# Substitutions in a nanobody modelled against Aeromonas thioredoxin

The target was thioredoxin from Aeromonas: MSNIIKATSAEHCKEQMKSGIVILDFYADWCGPCKILSPVLEQISEEYLDKVRVIKVDVDNDELKPLVTAHRVRGIPTLVFLKDGEVVSTVNGITSKQNIIDKFENL

The starting nanobody, numbered sequentially along the chain, was: QVQLQESGGGLVQPGGSLRLSCAASGDISSLMASGWYRQSPGKQRELVATITRDGRTWHVYSVKGRFTISRENAKNAWYLQMNSLKPEDTGVYYCHAAISIFRRSWGQGTQVTVSS

Computed backbone of the complex, before any changes:
Amino acid sequence: MSNIIKATSAEHCKEQMKSGIVILDFYADWCGPCKILSPVLEQISEEYLDKVRVIKVDVDNDELKPLVTAHRVRGIPTLVFLKDGEVVSTVNGITSKQNIIDKFENL
Amino acid sequence: QVQLQESGGGLVQPGGSLRLSCAASGDISSLMASGWYRQSPGKQRELVATITRDGRTWHVYSVKGRFTISRENAKNAWYLQMNSLKPEDTGVYYCHAAISIFRRSWGQGTQVTVSS
């Protein structure tokens, strides 16, 4: 069981990201490193079920392009960390499970 | 723009092998990803394999251990080595390039038929 939300629209994502600790995962199906990162995010979502919410943002979904533009995402994977709607850090490219945990654990 | 052309498709018996080639019209070293999709009769086009700029690869589960994607930047080409072919591998194979997160290029497709 994991707490991963697949964003369906920019508005849906904005509602889900405005409170709490959130990780936005910008990805696409054609992105190999994204597919390596996905199970790591599932593990984190399960281990930190009540602490962090993971929202997956498919850059190939036209309804989500405003988010890609707003966060100035130019490469994938990109992880954006938020606390109560404010961006606190961004990780570009693939990264380790521990580095991801370090970014949100003490928020 | 990068134009893509597939080659190497054909008719093969189960258990056989084929090597697909994708020739690109220009430099491929800056592409975010190069890949192969396929479309089987009556099904949606699916991603088969991808190789990113840094050389990392991914293969869909149904072809792991049988198919291998590779890339030659000097030749502006990438390949799909298909071994131990099964009838369910039958379909049109398309090469695909992700130029940026929003810009993609497709080949015209090459038919692969696996039948006894």
């Amino acid at each position: 069981m994991s707490n991963i939300i697949k964003a369906t629209s920019a508005e849906h994502c904005k509602e889900q990201m405005k409170s709490g600790i959130v990780i936005l995962d910008f990805y696409a199906d054609w992105c190999g490193p994204c597919k390596i990162l996905s199970p790591v995010l599932e593990q984190i979502s399960e281990e930190y079920l009540d602490k962090v919410r993971v929202i997956k943002v498919d850059v190939d979904n036209d309804e989500l392009k405003p988010l890609v533009t707003a966060h100035r995402v130019r490469g994938i994977p990109t992880l954006v960390f938020l606390k109560d709607g404010e961006v606190v850090s961004t990780v570009n490219g693939i990264t380790s499970k521990q580095n991801i945990i370090d970014k949100f654990e003490n928020l | 723009q990068v134009q893509l052309q597939e080659s190497g498709g054909g008719l093969v018996q189960p258990g056989g092998s084929l090597r697909l080639s994708c020739a690109a019209s220009g430099d491929i070293s800056s592409l975010m990803a190069s890949g192969w999709y396929r479309q089987s009769p009556g099904k949606q086009r699916e991603l088969v394999a991808t190789i990113t700029r840094d050389g990392r690869t991914w293969h869909v589960y149904s072809v792991k251990g049988r198919f291998t994607i590779s890339r030659e930047n000097a030749k502006n080409a990438w390949y799909l080595q298909m071994n131990s072919l099964k009838p369910e591998d039958t379909g049109v194979y398309y090469c695909h390039a992700a130029i940026s997160i929003f810009r993609r290029s497709w080949g015209q497709g090459t038919q692969v038929t696996v039948s006894s």

All structures and binding effects here came from computation, and none was measured.

## The CDR3 loop

Next to the running best, initially the starting nanobody, the p.Ile101Tyr variant was predicted to bind far worse. Ile101, in the binder's CDR3, had rested against the target's loop residues Val73 and Ile76. Tyrosine gave no reliable pose, so its contacts were unknown. A long, rigid ring may have been a poor match for a site that held a compact aliphatic side chain.

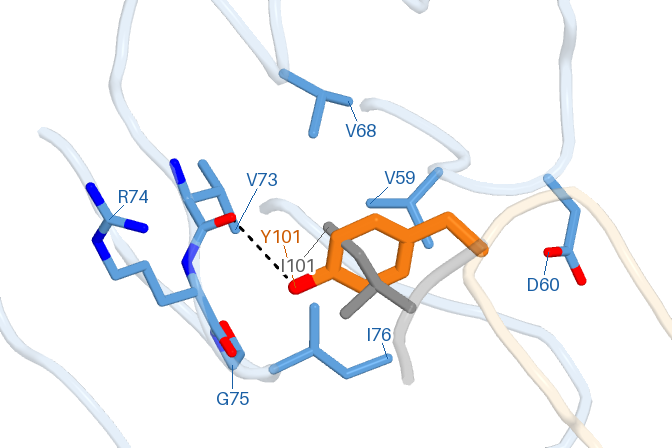
The p.Ile101Tyr substitution near target Val73, Arg74, Gly75 and Ile76, with the old side chain gray, the new one orange and target residues blue. Here and below, any dashes link polar atoms that lie close in one sampled model; some don't hold up in repeat predictions, and the text doesn't count them.

The p.Phe102Ile substitution was expected to weaken the complex. The binder's Phe102 had lain against Lys65 and Val68 on a target helix, and with isoleucine the complex could not be placed confidently. Valine and the hydrocarbon stretch of lysine both offer nonpolar surface, which a flat ring probably covered better than a short, branched chain.

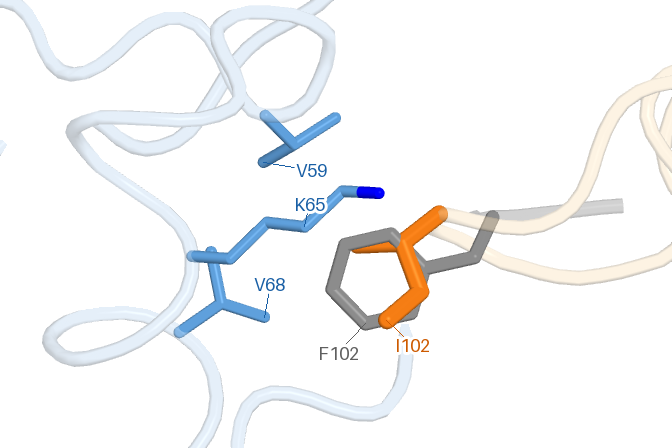
Position 102 with p.Phe102Ile, shown with target Val59, Lys65 and Val68.

With p.Ile101Met, the binder's predicted hold was looser. Methionine kept the position hydrophobic, yet no dependable pose replaced the one with isoleucine against target Val73 and Ile76. This suggested that shape mattered too, since methionine is unbranched and has more flexibility to give up on binding.

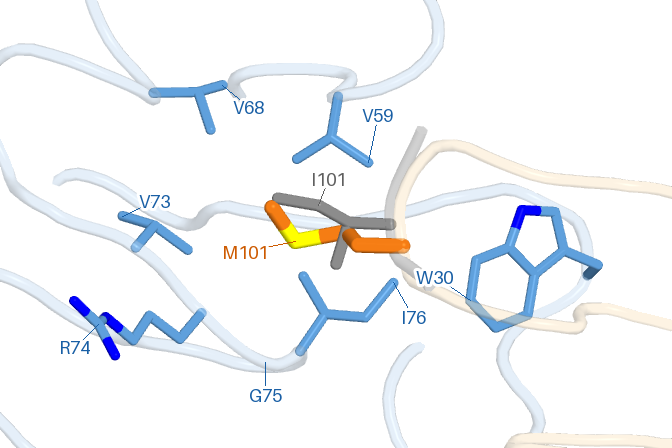
The p.Ile101Met substitution beside target Val73, Gly75 and Ile76.

For the p.Arg103Ser variant, we'd expect stronger binding than the running best's, and it was carried forward. Neither arginine nor serine at this CDR3 position touched the target consistently, although the binder's Ile101 picked up a contact with target Arg74. Removing a long, positively charged side chain may have let the loop settle differently, but any such effect was indirect.

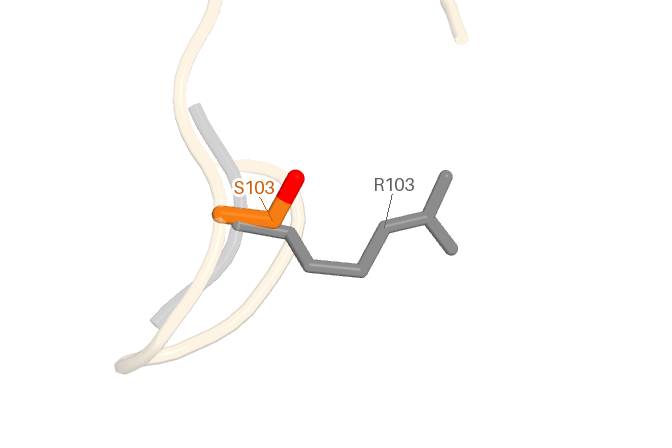
A close-up of p.Arg103Ser, with no target residue near enough to draw.

The prediction for p.Ile101Asp was greatly weakened binding relative to the new running best. In that design, Ile101 touched target Trp30 and the loop from Val73 through Ile76. Aspartate left no trustworthy pose. Even with target Arg74 nearby, the cost of stripping water from a carboxylate in such nonpolar surroundings was probably too high.

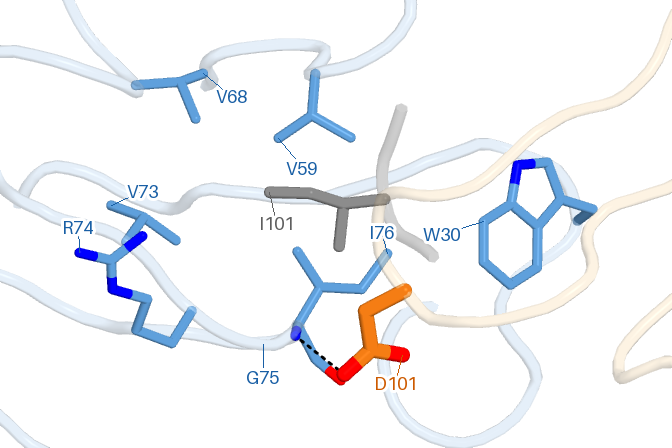
The p.Ile101Asp substitution among target Trp30, Val73, Arg74, Gly75 and Ile76.

## CDR2 at the target's Pro33

Compared with the running best, the p.Thr52Ser variant was predicted to bind about equally well, and it was not kept. Serine, like threonine, sat against Pro33 in a target helix, so the threonine methyl seemed dispensable. Elsewhere, the binder's Met32 gained a contact with target Gly75, while its Trp58 lost one with target Gly32.

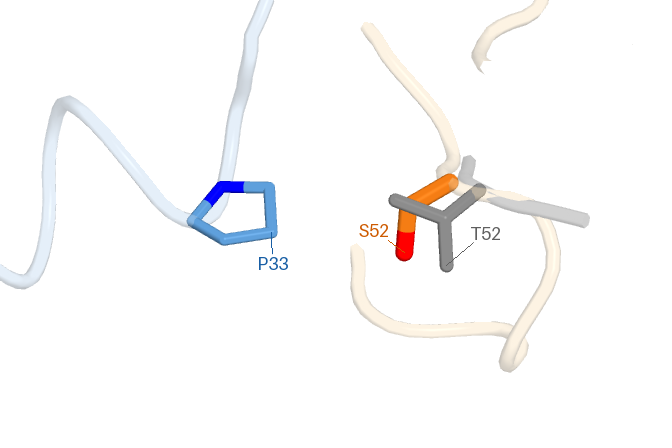
Position 52 with p.Thr52Ser, next to target Pro33.

## CDR3 and CDR1 around the target's Trp30

We'd expect p.Arg104Tyr to weaken the complex. The binder's Arg104, in CDR3, had leaned on target Trp30 and formed a salt bridge with target Asp60. Tyrosine touched both and hydrogen-bonded to Asp60, but a neutral hydroxyl was probably a poor replacement for the charge pair. A hydrogen bond from the binder's framework Tyr37 to target Asp29 also disappeared.

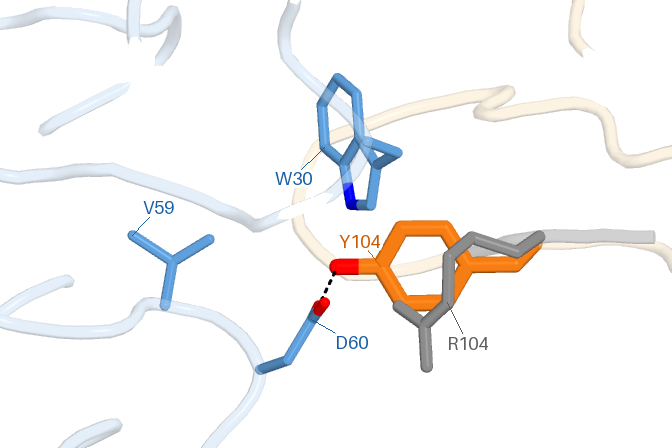
The p.Arg104Tyr substitution with target Trp30, Val59 and Asp60.

The change p.Met32Leu, in CDR1, tightened the modelled hold and joined serine 103 in the running best. Both methionine and leucine pressed against target Trp30, while the binder's Ile101 traded a contact with target Val73 for one with Val59. Leucine may have supplied similar nonpolar surface to the indole ring with less flexibility, though the contacts alone did not settle the reason.

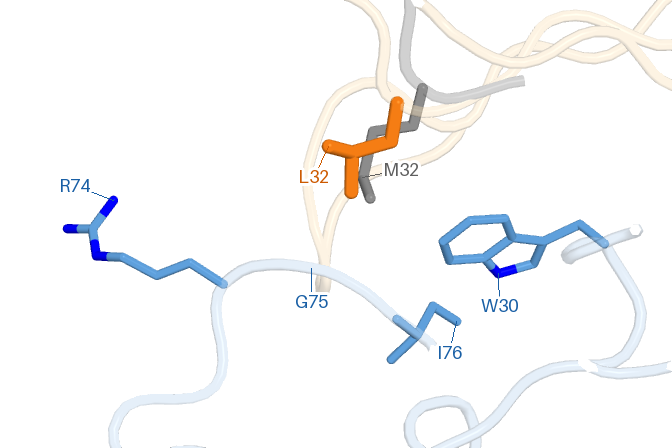
The p.Met32Leu substitution beside target Trp30, Arg74, Gly75 and Ile76.

For the p.Phe102Leu variant, expected binding was much weaker than the running best's. Leucine still reached target Lys65 and Val68, but presumably covered them less well than the ring had. Changes also appeared farther away: the binder's Arg104 added packing against target Asp60, its Tyr37 lost the hydrogen bond to Asp29, and its Thr52 came off Pro33. The smaller side chain may have shifted how the whole nanobody sat.

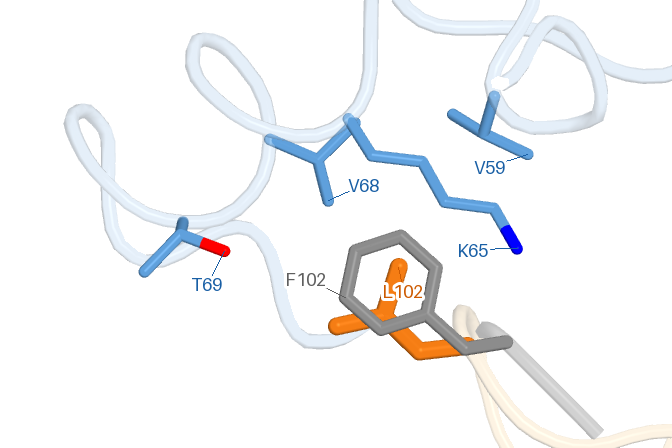
Position 102 with p.Phe102Leu, near target Lys65, Val68 and Thr69.

Tried again, now alongside Ser103 and Leu32, p.Phe102Ile was predicted to bind far more weakly than the running best. Once more, phenylalanine's fit against target Lys65 and Val68 gave way to an uncertain pose. Together with the leucine result, this pointed to a need for the ring's size or flatness, beyond simple hydrophobicity.

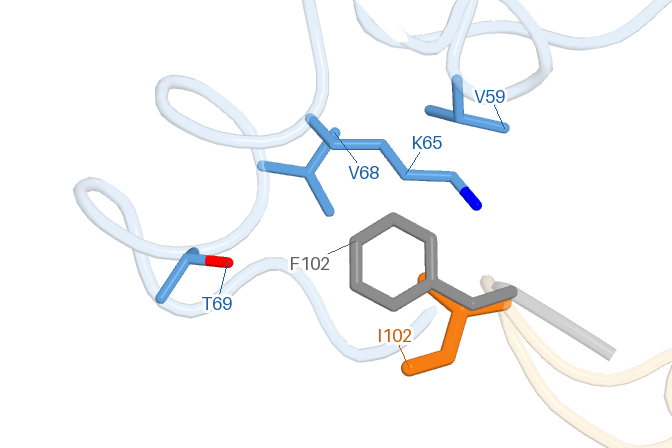
The p.Phe102Ile substitution with target Val59, Lys65, Val68 and Thr69.

Set against the running best, the p.Arg104His variant bound worse in the prediction. Histidine stayed on target Trp30 but lost the salt bridge to Asp60, as might be expected of a shorter, mostly uncharged side chain. The bond between binder Tyr37 and target Asp29 went too. Both replacements for arginine had thus kept the tryptophan contact, which made the charge pair a likely part of what was missing.

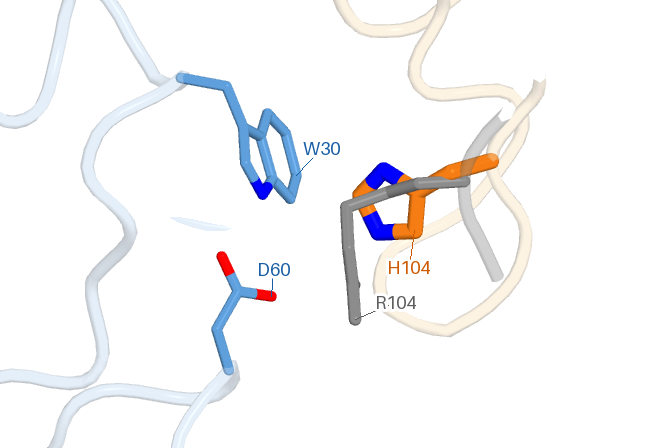
The p.Arg104His substitution near target Trp30 and Asp60.

The p.His96Tyr substitution was expected to weaken the complex severely. His96, at the base of CDR3, was another binder residue lying against target Trp30, and tyrosine yielded no convincing pose. The larger ring may have lacked room among the side chains surrounding that tryptophan, or histidine's polar atoms may have helped organize the loop.

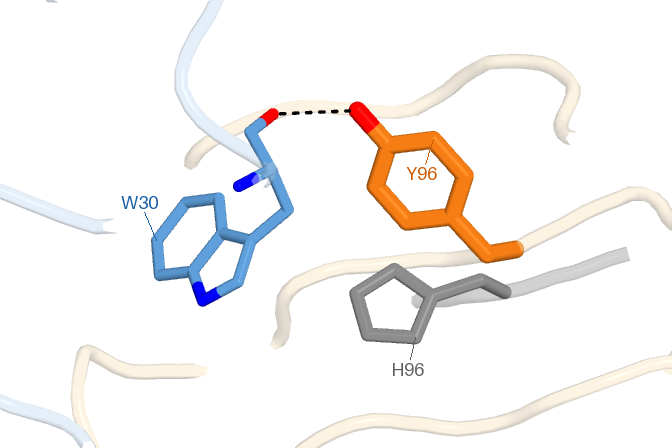
Position 96 with p.His96Tyr, beside target Trp30.

## Position 52 in CDR2

With p.Thr52Lys, the computed hold on the target was far looser. Threonine had sat against target Pro33, whereas the lysine variant could not be positioned with confidence. Since serine had been tolerated, this spot seemed to suit a small, neutral residue. Proline offers nothing to pair with a positive charge.

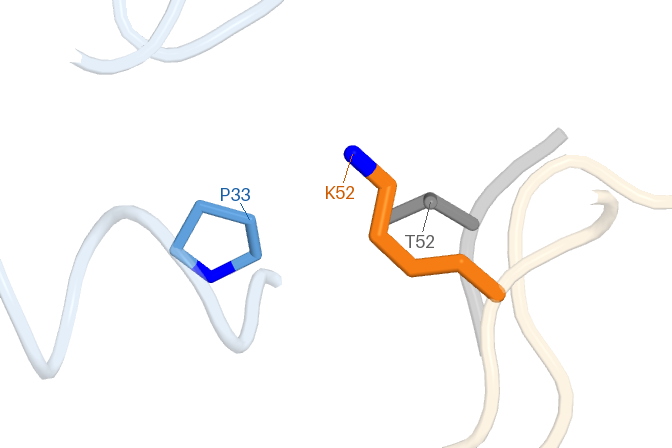
The p.Thr52Lys substitution next to target Pro33.

## CDR1 and the neighboring CDR3 contacts

For the p.Leu31Phe variant, we'd expect much stronger binding than the running best's, and it took over that role. Neither side chain at this CDR1 position made a lasting contact with the target. The binder's Ile101 regained target Val73 and let go of Ile76, which hardly explained so large a gain. Phenylalanine might have supported the binding loops from within the nanobody, but that remained a guess.

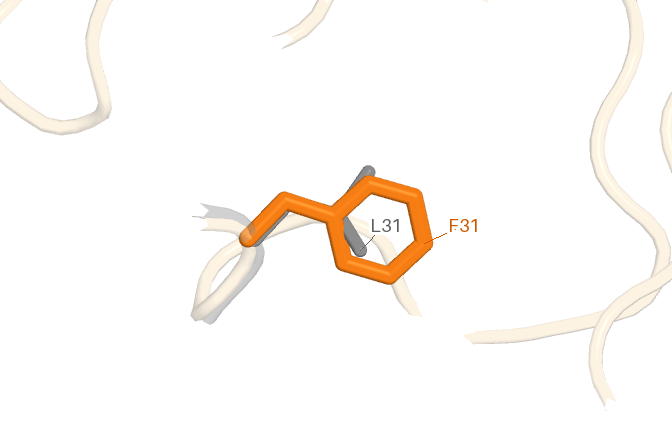
A close-up of p.Leu31Phe, where no target residue lies close enough to be drawn.

The call for p.Leu32Phe was sharply weakened predicted binding. In the running best, Leu32 fitted against target Trp30 and Gly75. Phenylalanine kept Trp30 but touched Arg74 in place of Gly75, and the binder's Ile101 lost Gly75 as well. Glycine has no side chain and allows a close approach to the backbone, which the bulkier ring may have obstructed.

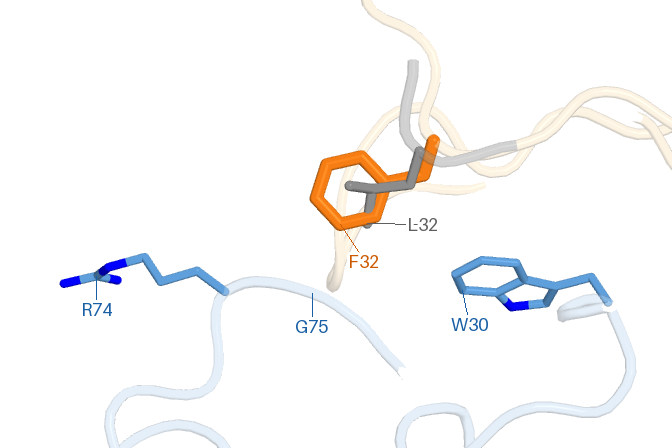
The p.Leu32Phe substitution with target Trp30, Arg74 and Gly75.

Next to the running best, the p.Ile101Pro variant was modelled as binding far worse. Isoleucine had been nestled against target Val59, Val73, Arg74 and Gly75, and proline produced no reliable pose. Proline has less reach, restricts the backbone and lacks an amide hydrogen, so it could have disturbed both the packing and the shape of CDR3.

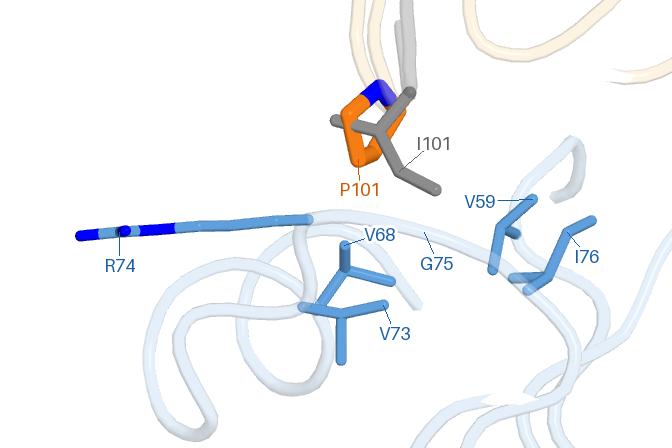
Position 101 with p.Ile101Pro, near target Val59, Val73, Arg74 and Gly75.

The p.Leu32His substitution was predicted to weaken the complex greatly. Histidine remained on target Trp30 and hydrogen-bonded to the backbone of Arg74, but gave up leucine's contact with Gly75. The binder's Thr50, in CDR2, also lost its hydrogen bond to the Trp30 backbone. Both rings tried here had moved from Gly75 to Arg74, suggesting a shape mismatch that a new hydrogen bond could not offset.

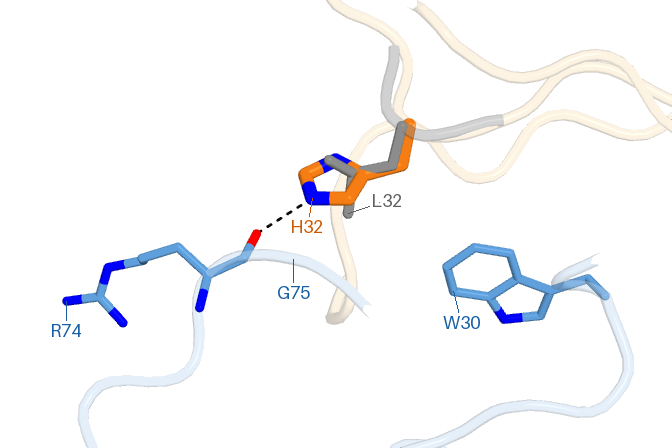
The p.Leu32His substitution beside target Trp30, Arg74 and Gly75.

After the CDR1 change p.Ala33Val, the expected hold was much looser. Valine touched target Trp30 as alanine had, but the binder's Leu32 lost that tryptophan and its Thr50 lost the backbone hydrogen bond. The binder's Ile101 swapped target Val73 for Ile76, and its Trp58 gained Ile36. The extra methyl groups probably pushed Trp30 away from its other partners.

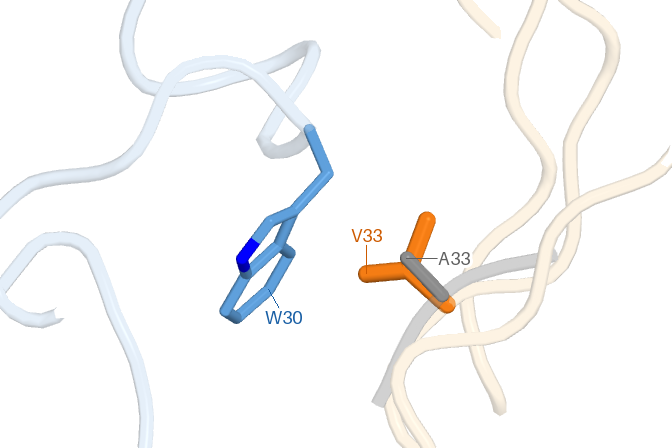
Position 33 with p.Ala33Val, next to target Trp30.

## The interface as a whole

The best design overall carried p.Leu31Phe, p.Met32Leu and p.Arg103Ser. It was predicted to bind far better than the starting nanobody, with a confidently modelled interface.

Its sequence was: QVQLQESGGGLVQPGGSLRLSCAASGDISSFLASGWYRQSPGKQRELVATITRDGRTWHVYSVKGRFTISRENAKNAWYLQMNSLKPEDTGVYYCHAAISIFSRSWGQGTQVTVSS

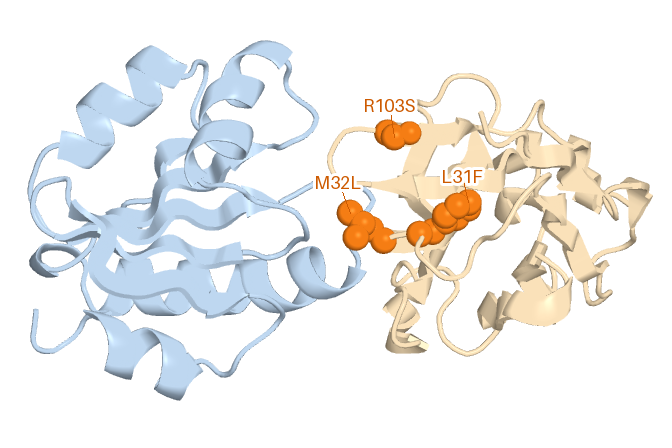
The whole complex, with the target pale blue, the binder pale orange and the side chains that differ from the start as orange spheres.

The predictions favored a close-fitting cradle for the target's Trp30, formed by binder Leu32, Ala33, Leu47, His96, Ala98 and Arg104, with Thr50 hydrogen-bonded to its backbone. Leucine did best at 32, and added bulk was disfavored at 32, 33 and 96. Binder Leu47, Trp58 and Tyr37 also met the target around Gly32, Lys35 and Asp29, but their preferences went untested.

In CDR3, the models preferred a compact, branched isoleucine at 101 for the target's Val73 to Gly75 loop and Val59, a phenylalanine ring at 102 for Lys65 and Val68, and a positively charged arginine at 104 for Asp60. Against target Pro33, position 52 suited a small, neutral threonine or serine. The changes to avoid were those that crowded Trp30, put charge at 52 or 101, reshaped 101, or removed the ring at 102 or the salt bridge at 104. Beyond the direct contacts, the predictions favored phenylalanine at 31 and serine at 103, so positions next to the contact residues were also worth exploring.